Researcher: How does a small helical binder cover a surface where aromatic and aliphatic side chains lie among histidines, charged groups and exposed loop backbone? The site belongs to a DinB-like domain-containing protein from the Asgard group of archaea.

The target sequence is: MTSEKFFEEFRLHLKDGLIGGDTHLNTKDAIEKLPFDIVNKRIAPNVSTIWEIFYHMVFWQKLLIMLLLDDDTSFKANIELKSFPEKDCDEKILKTHKKQFLAGLETVAKLVDTLDFSHPTPSWSNVQKYKIMQILLQHNSYHLGQLILIQKSLPSK

The starting binder is: MLTPQEEAELGAEMRRIGERAVATGDAEDIDEMESYIIENVDDPEVRMLARIYFHRLRRRIERRRRQ

Backbone model:
């Protein structure tokens, strides 16, 4: 297998992993189906709600995409120094965040096909793009696991 | 790892120091705070956020010094 063919297959597997399906529940489907009636419920005092975790996922995916794109112009609009929400969401806020997250997944999937993974990221100590992509996948999968666990622990939907 | 409240408090301090540095044109305090966070805060996400935020502020300060 040539190096070019290896990276072509690697990109394919990254894209499949980004959406899920090979290793865990499909991330896109899980987010689309998040029911509003449980997202603000707290199962224990020191445990994040589904909404708090999902907000955190949206925050980090957006920031990591800005790093992948080397986007210095959107900094003020996207850089809150708080990665968790101040209050519960309503249905409109949840719907907006779902749209934002899913559009971000689509953007990342396209970047998997086109990005030079060896390219440095100046705004993060010249870390190569492949590391940012891997962090994005890991972060999304880690928190998806938390969301699903909380959802399963809440009675009847 | 920082709780959400601890993250918010540190973020407010980062913003306060960063806004002062932009206003004065002097990056020394943000260099010091970033070094402190990188060396002492046991939270990879907070360390990453600090690097990203202060890098962008340094660029802003640098542009002001040139005109």
């Amino acid at each position: 297998m040539t190096s070019e063919k290896f990276f072509e297959e690697f990109r394919l597997h990254l894209k499949d992993g980004l959406i899920g399906g090979d290793t865990h529940l499909n991330t896109k489907d899980a987010i689309e189906k998040l029911p509003f009636d449980i997202v603000n419920k707290r199962i224990a005092p020191n445990v994040s709600t589904i909404w708090e975790i999902f907000y955190h996922m949206v925050f980090w995916q957006k920031l990591l995409i800005m790093l992948l794109l080397d986007d210095d112009t959107s900094f003020k609009a996207n850089i809150e120094l708080k990665s968790f929400p101040e209050k519960d969401c309503d249905e409109k806020i949840l719907k907006t965040h779902k749209k934002q997250f899913l559009a971000g997944l689509e953007t990342v999937a396209k970047l998997v096909d086109t990005l030079d993974f060896s390219h440095p990221t100046p705004s993060w100590s010249n870390v190569q793009k492949y590391k940012i992509m891997q962090i994005l996948l890991q972060h999304n999968s880690y928190h998806l696991g938390q969301l699903i666990l909380i959802q399963k622990s809440l009675p009847s939907k | 790892m920082l709780t959400p409240q601890e993250e918010a408090e540190l973020g407010a301090e980062m913003r306060r120091i960063g806004e002062r540095a932009v206003a004065t044109g002097d990056a020394e305090d943000i260099d010091e705070m970033e070094s402190y966070i990188i060396e002492n805060v046991d939270d990879p996400e907070v360390r990453m956020l600090a690097r990203i935020y202060f890098h962008r502020l340094r660029r802003r300060i640098e542009r002001r010094r040139r005109q």

Modeller: All the structures and outcomes here come from computational prediction, and none from experiment. The binder's third helix lies across a hydrophobic patch that includes target W60, L63, L67 and W124, while its first helix meets the target loop from L81 to F84. Each substitution is made in the working design, the best one so far, and compared with it.

Researcher: What does E45L do, in the binder's third helix?

Modeller: It is expected to reduce affinity greatly. The glutamate hydrogen-bonds to target H56 and H139 and touches W60. Leucine makes nonpolar contact with target W60, I135 and H139, but cannot form those bonds, and the binder shifts its position. The histidines seem to need a polar partner, so E45 stays.

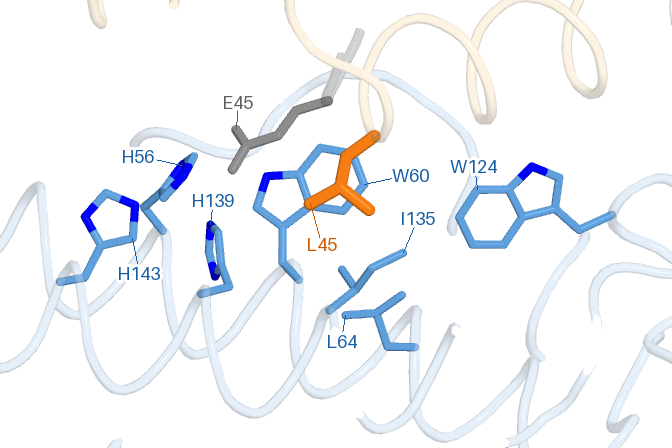
E45L beside target H56, W60, H139 and H143, with the old side chain in gray, the new one in orange and target residues in blue. These views use one predicted model apiece and draw its polar contacts as dashes; the text goes by what most predictions agree on, which may be fewer bonds.

Researcher: And R59K, farther along that helix?

Modeller: Predicted binding is essentially unchanged. Arginine and lysine each form a salt bridge with target D72, which suggests that either long, positive side chain will serve. The working design keeps R59.

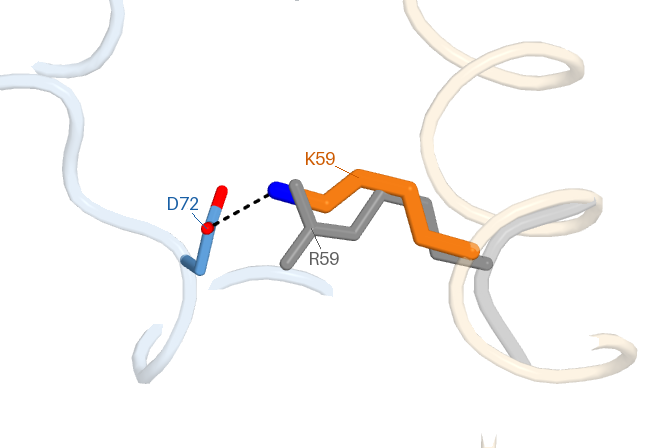
R59K shown with target D72.

Researcher: What about H55S, a turn earlier?

Modeller: This design is predicted to bind more tightly. The histidine rests against target P122 and S123, whereas serine hydrogen-bonds to the loop backbone at S123 and S125. Binder I52, R56 and R59 gain contacts with the same loop, although binder R51 loses its own. A small hydroxyl side chain probably lets the helix settle closer. H55S enters the working design.

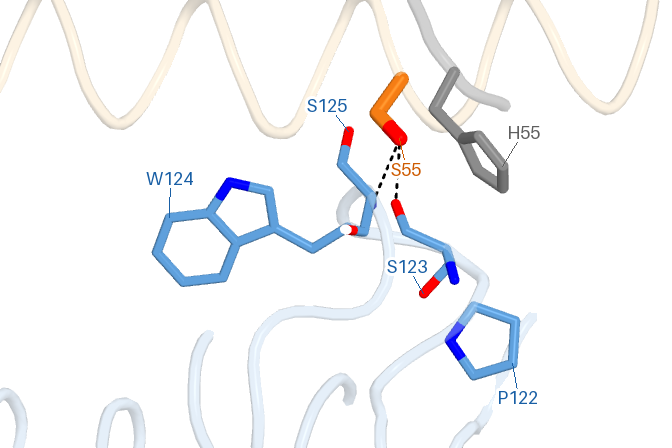
H55S next to the target loop from P122 to S125.

Researcher: How does E7N fare, in the first helix?

Modeller: It is predicted to diminish binding sharply. The glutamate hydrogen-bonds to both the backbone and the side chain of target S83, which the shorter, neutral asparagine only grazes. Binder P4 and A8 also lose contact with target F84 and K82. The carboxylate appears to fasten this end of the helix, and it is retained.

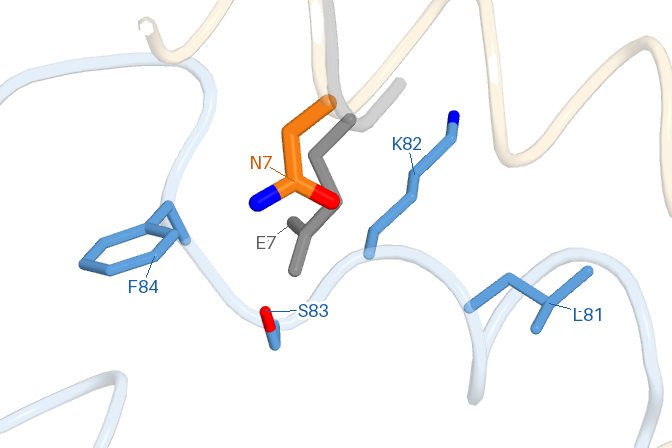
E7N with target L81, K82, S83 and F84.

Researcher: What happens with E45F?

Modeller: The design is predicted to bind far more weakly. Phenylalanine lies against target W60, I135 and H139, as leucine did, and again the hydrogen bonds to target H56 and H139 vanish and the binder moves. Neither an aliphatic nor an aromatic group seems able to make up for the carboxylate, so E45 remains.

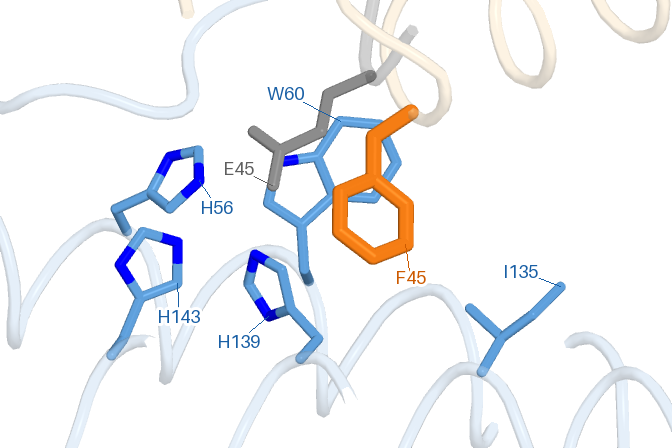
E45F among target H56, W60, I135, H139 and H143.

Researcher: And R56S, in the third helix?

Modeller: That substitution is expected to enhance affinity. In the working design, the arginine forms a salt bridge with target D72 and touches F75 and S123. Serine gives up the bridge but stays against F75, and its backbone now hydrogen-bonds to the backbone of target S123. Binder I52 also reaches target F75. Removing bulk may allow a closer fit, while binder R59 still pairs with target D72. The working design now carries H55S+R56S.

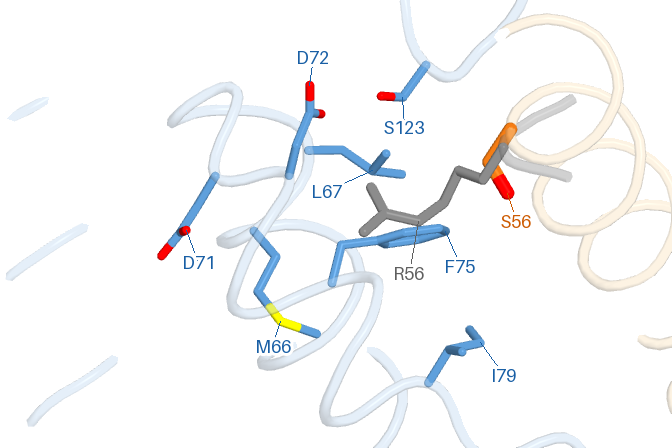
R56S surrounded by target residues including D72, F75 and S123.

Researcher: What is the outcome of M48F, earlier in that helix?

Modeller: It is expected to reduce affinity by a wide margin. Phenylalanine meets target W60, W124 and I135 just as methionine does, so the partners alone don't explain the drop. Contacts around target L81 rearrange, and binder Y53 loses touch with it. Perhaps the space suits a flexible, unbranched chain better than a rigid ring. M48 is kept.

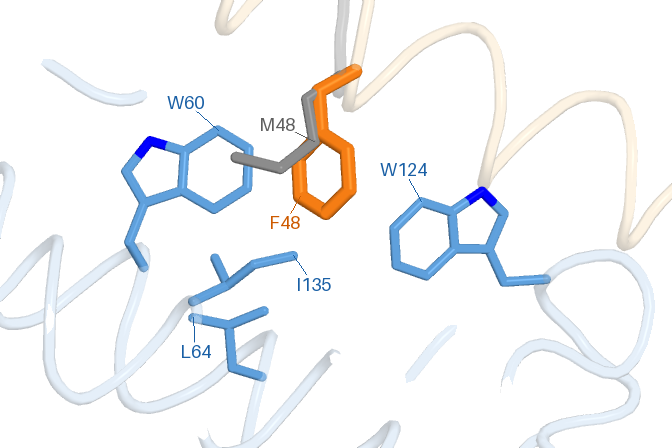
M48F with target W60, L64, W124 and I135.

Researcher: And M48I?

Modeller: Here too, much weaker binding is predicted. Isoleucine still touches target W60 and W124, but no longer reaches I135. It branches close to the backbone and extends less far than methionine. Together with the phenylalanine result, this suggests that shape matters here as well as hydrophobicity. Methionine stays.

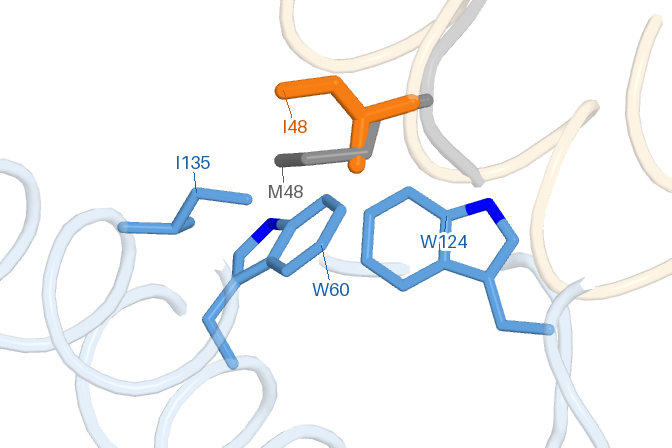
M48I alongside target W60, W124 and I135.

Researcher: What does I52V do, a turn along?

Modeller: It is predicted to diminish binding substantially. Isoleucine sits in the middle of the hydrophobic patch, against target W60, L63, L67, F75 and W124. Valine, a carbon smaller, loses W60 and L63 and probably leaves a gap in the heart of the interface. The working design holds on to I52.

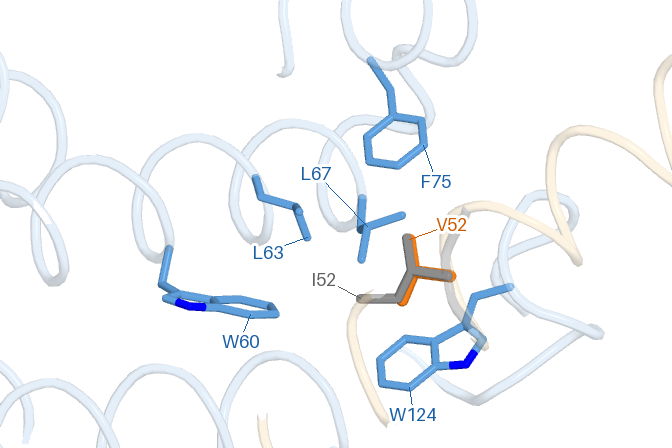
I52V amid target W60, L63, L67, F75 and W124.

Researcher: How about L49I, in the same helix?

Modeller: A large loss of affinity is expected. Isoleucine keeps leucine's partners, target F59, W60 and L81, and adds L63 and I79. Binder R15 even gains a salt bridge with target E80. However, binder I52 loses target L63, and binder M14 loses target L81. The contacts give no clear explanation, though moving the branch may disturb the neighbours' fit. L49 stays in place.

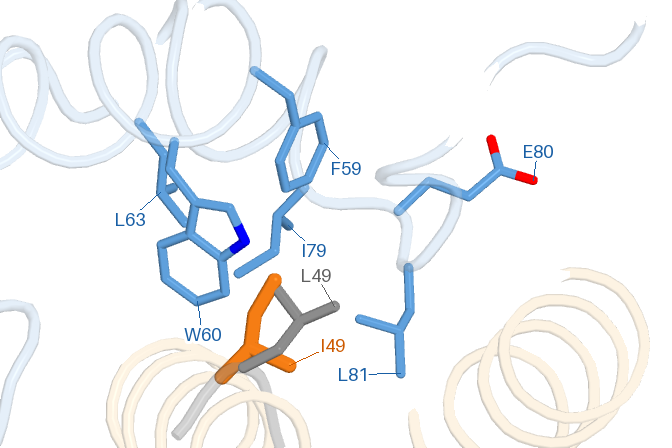
L49I with target F59, W60, L63, I79 and L81.

Researcher: What does R59K do with both serines present?

Modeller: Once again, predicted affinity hardly moves. Lysine reproduces the arginine's salt bridge with target D72 and its contact with target P122. The two appear interchangeable in this setting too, and R59 is left as it is.

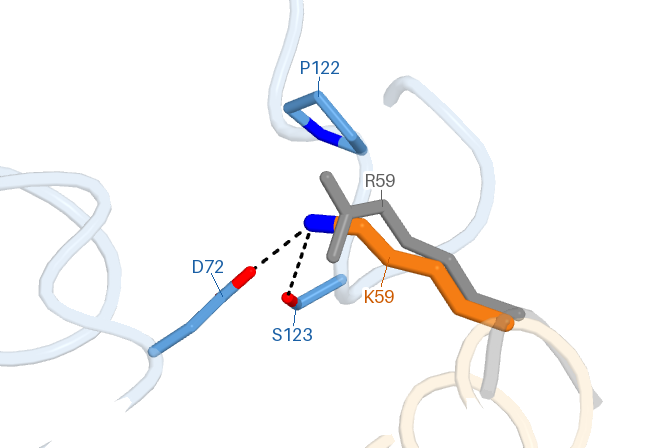
R59K near target D72, P122 and S123.

Researcher: And Y53L, in the middle of the third helix?

Modeller: This design is predicted to bind much more weakly. Tyrosine rests on target I79 and L81, while leucine holds only I79. In the first helix, binder A8 loses target K82, though binder E7 gains a hydrogen bond to the backbone of target F84. Leucine seems too short to span this part of the loop, so Y53 is retained.

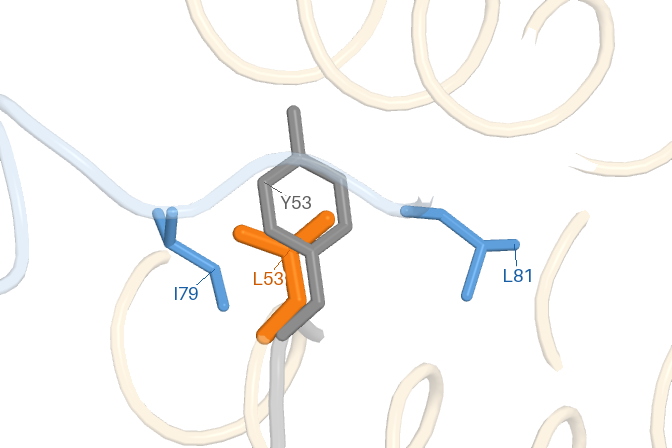
Y53L beside target I79 and L81.

Researcher: What comes of E7L?

Modeller: It is expected to reduce affinity steeply. The glutamate's hydrogen bonds to target S83 and its contact with K82 disappear, and leucine merely brushes target L81. As with asparagine, the likely cause is the loss of a carboxylate long enough to reach S83. E7 stays.

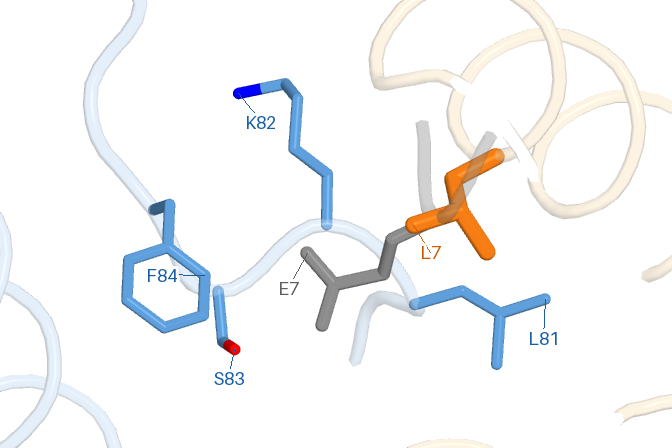
E7L against the target loop from L81 to F84.

Researcher: And R51Q, back in the third helix?

Modeller: It makes no appreciable difference to predicted binding. In the working design, the arginine only skims target W124, and glutamine does the same. Its charge appears to contribute little across the interface. R51 remains.

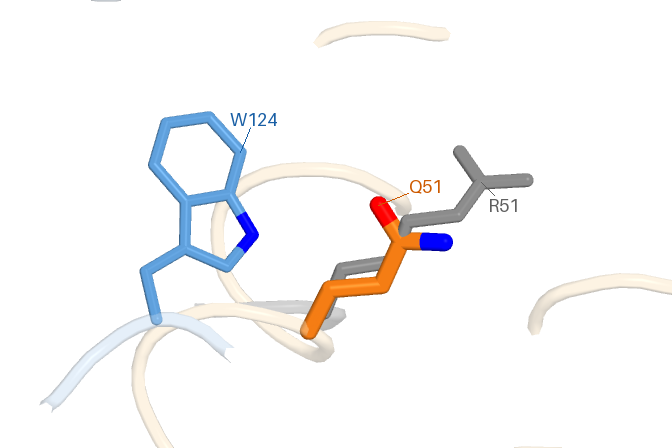
R51Q shown with target W124.

Researcher: How does Y53F compare?

Modeller: It is predicted to diminish binding, though less severely than leucine there. Phenylalanine keeps target L81 but trades I79 for F75, and binder E45 loses a hydrogen bond to target H143. Only tyrosine, of the residues tried, touches both I79 and L81. Its hydroxyl shows no hydrogen bond to the target, so it may help through reach or ring placement. Y53 is kept.

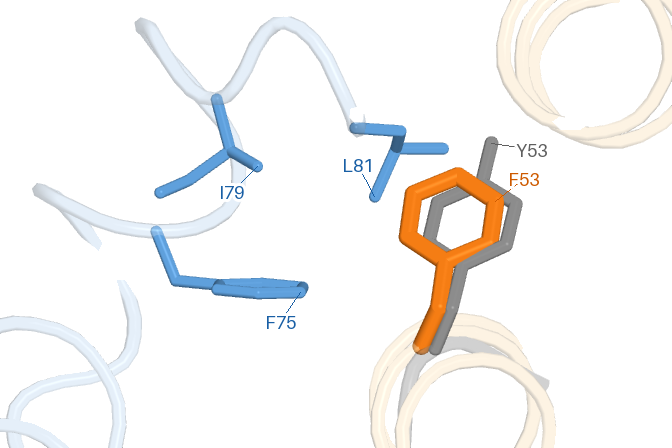
Y53F with target F75, I79 and L81.

Researcher: What about S55T?

Modeller: The design is predicted to bind more weakly. Here serine touches target W124 and hydrogen-bonds to S125. Threonine touches target S123 and W124 but loses that bond. The backbone hydrogen bond from binder S56 to target S123 also goes, as does the bond from binder E45 to target H143. Like histidine, threonine seems too bulky for a close approach to this loop. S55 stays.

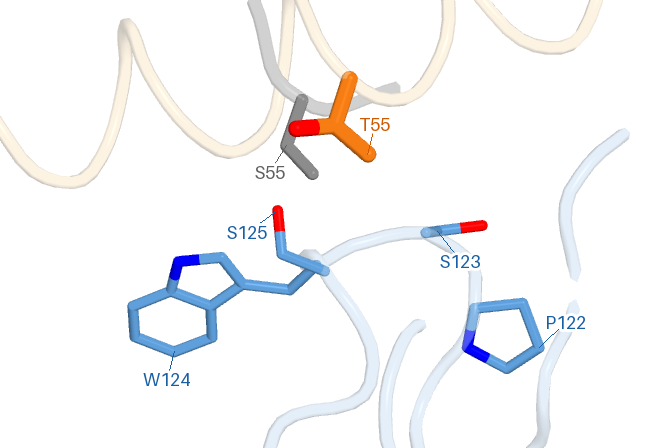
S55T next to target P122, S123, W124 and S125.

Researcher: Which design comes out best overall?

Modeller: The one carrying H55S+R56S. It has a confidently modelled interface and is predicted to bind far more tightly than the starting binder.

Its sequence is: MLTPQEEAELGAEMRRIGERAVATGDAEDIDEMESYIIENVDDPEVRMLARIYFSSLRRRIERRRRQ

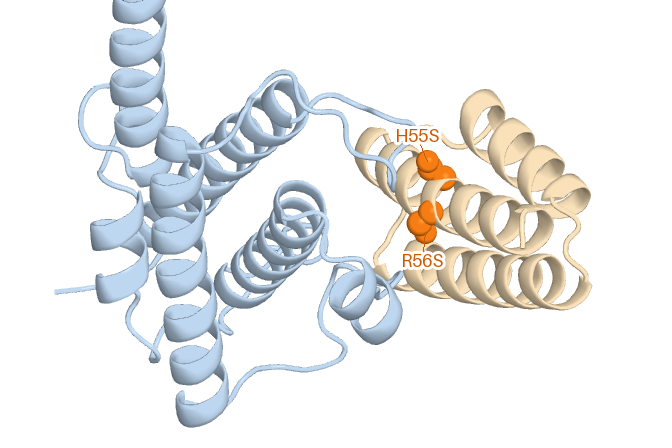
The whole final complex, with the target in pale blue, the binder in pale orange and the side chains changed by H55S+R56S as orange spheres.

Researcher: So what does this target want from a binder?

Modeller: The predictions favor a closely fitted hydrophobic centre in the third helix. That means flexible M48 against target W60, W124 and I135, L49 against target F59, W60 and L81, I52 reaching target W60 and L63, and Y53 spanning target I79 and L81.

Around that centre, they favor glutamate at binder position 45 for the target histidines, and at position 7 for target S83. Serines at binder positions 55 and 56 suit the approach to the target's S123 loop. Binder position 59 takes arginine or lysine opposite target D72, and position 51 tolerates glutamine.

The things to avoid, on these predictions, are replacing either glutamate with a neutral residue, crowding positions 55 and 56, and assuming that one hydrophobic side chain can stand in for another in the centre.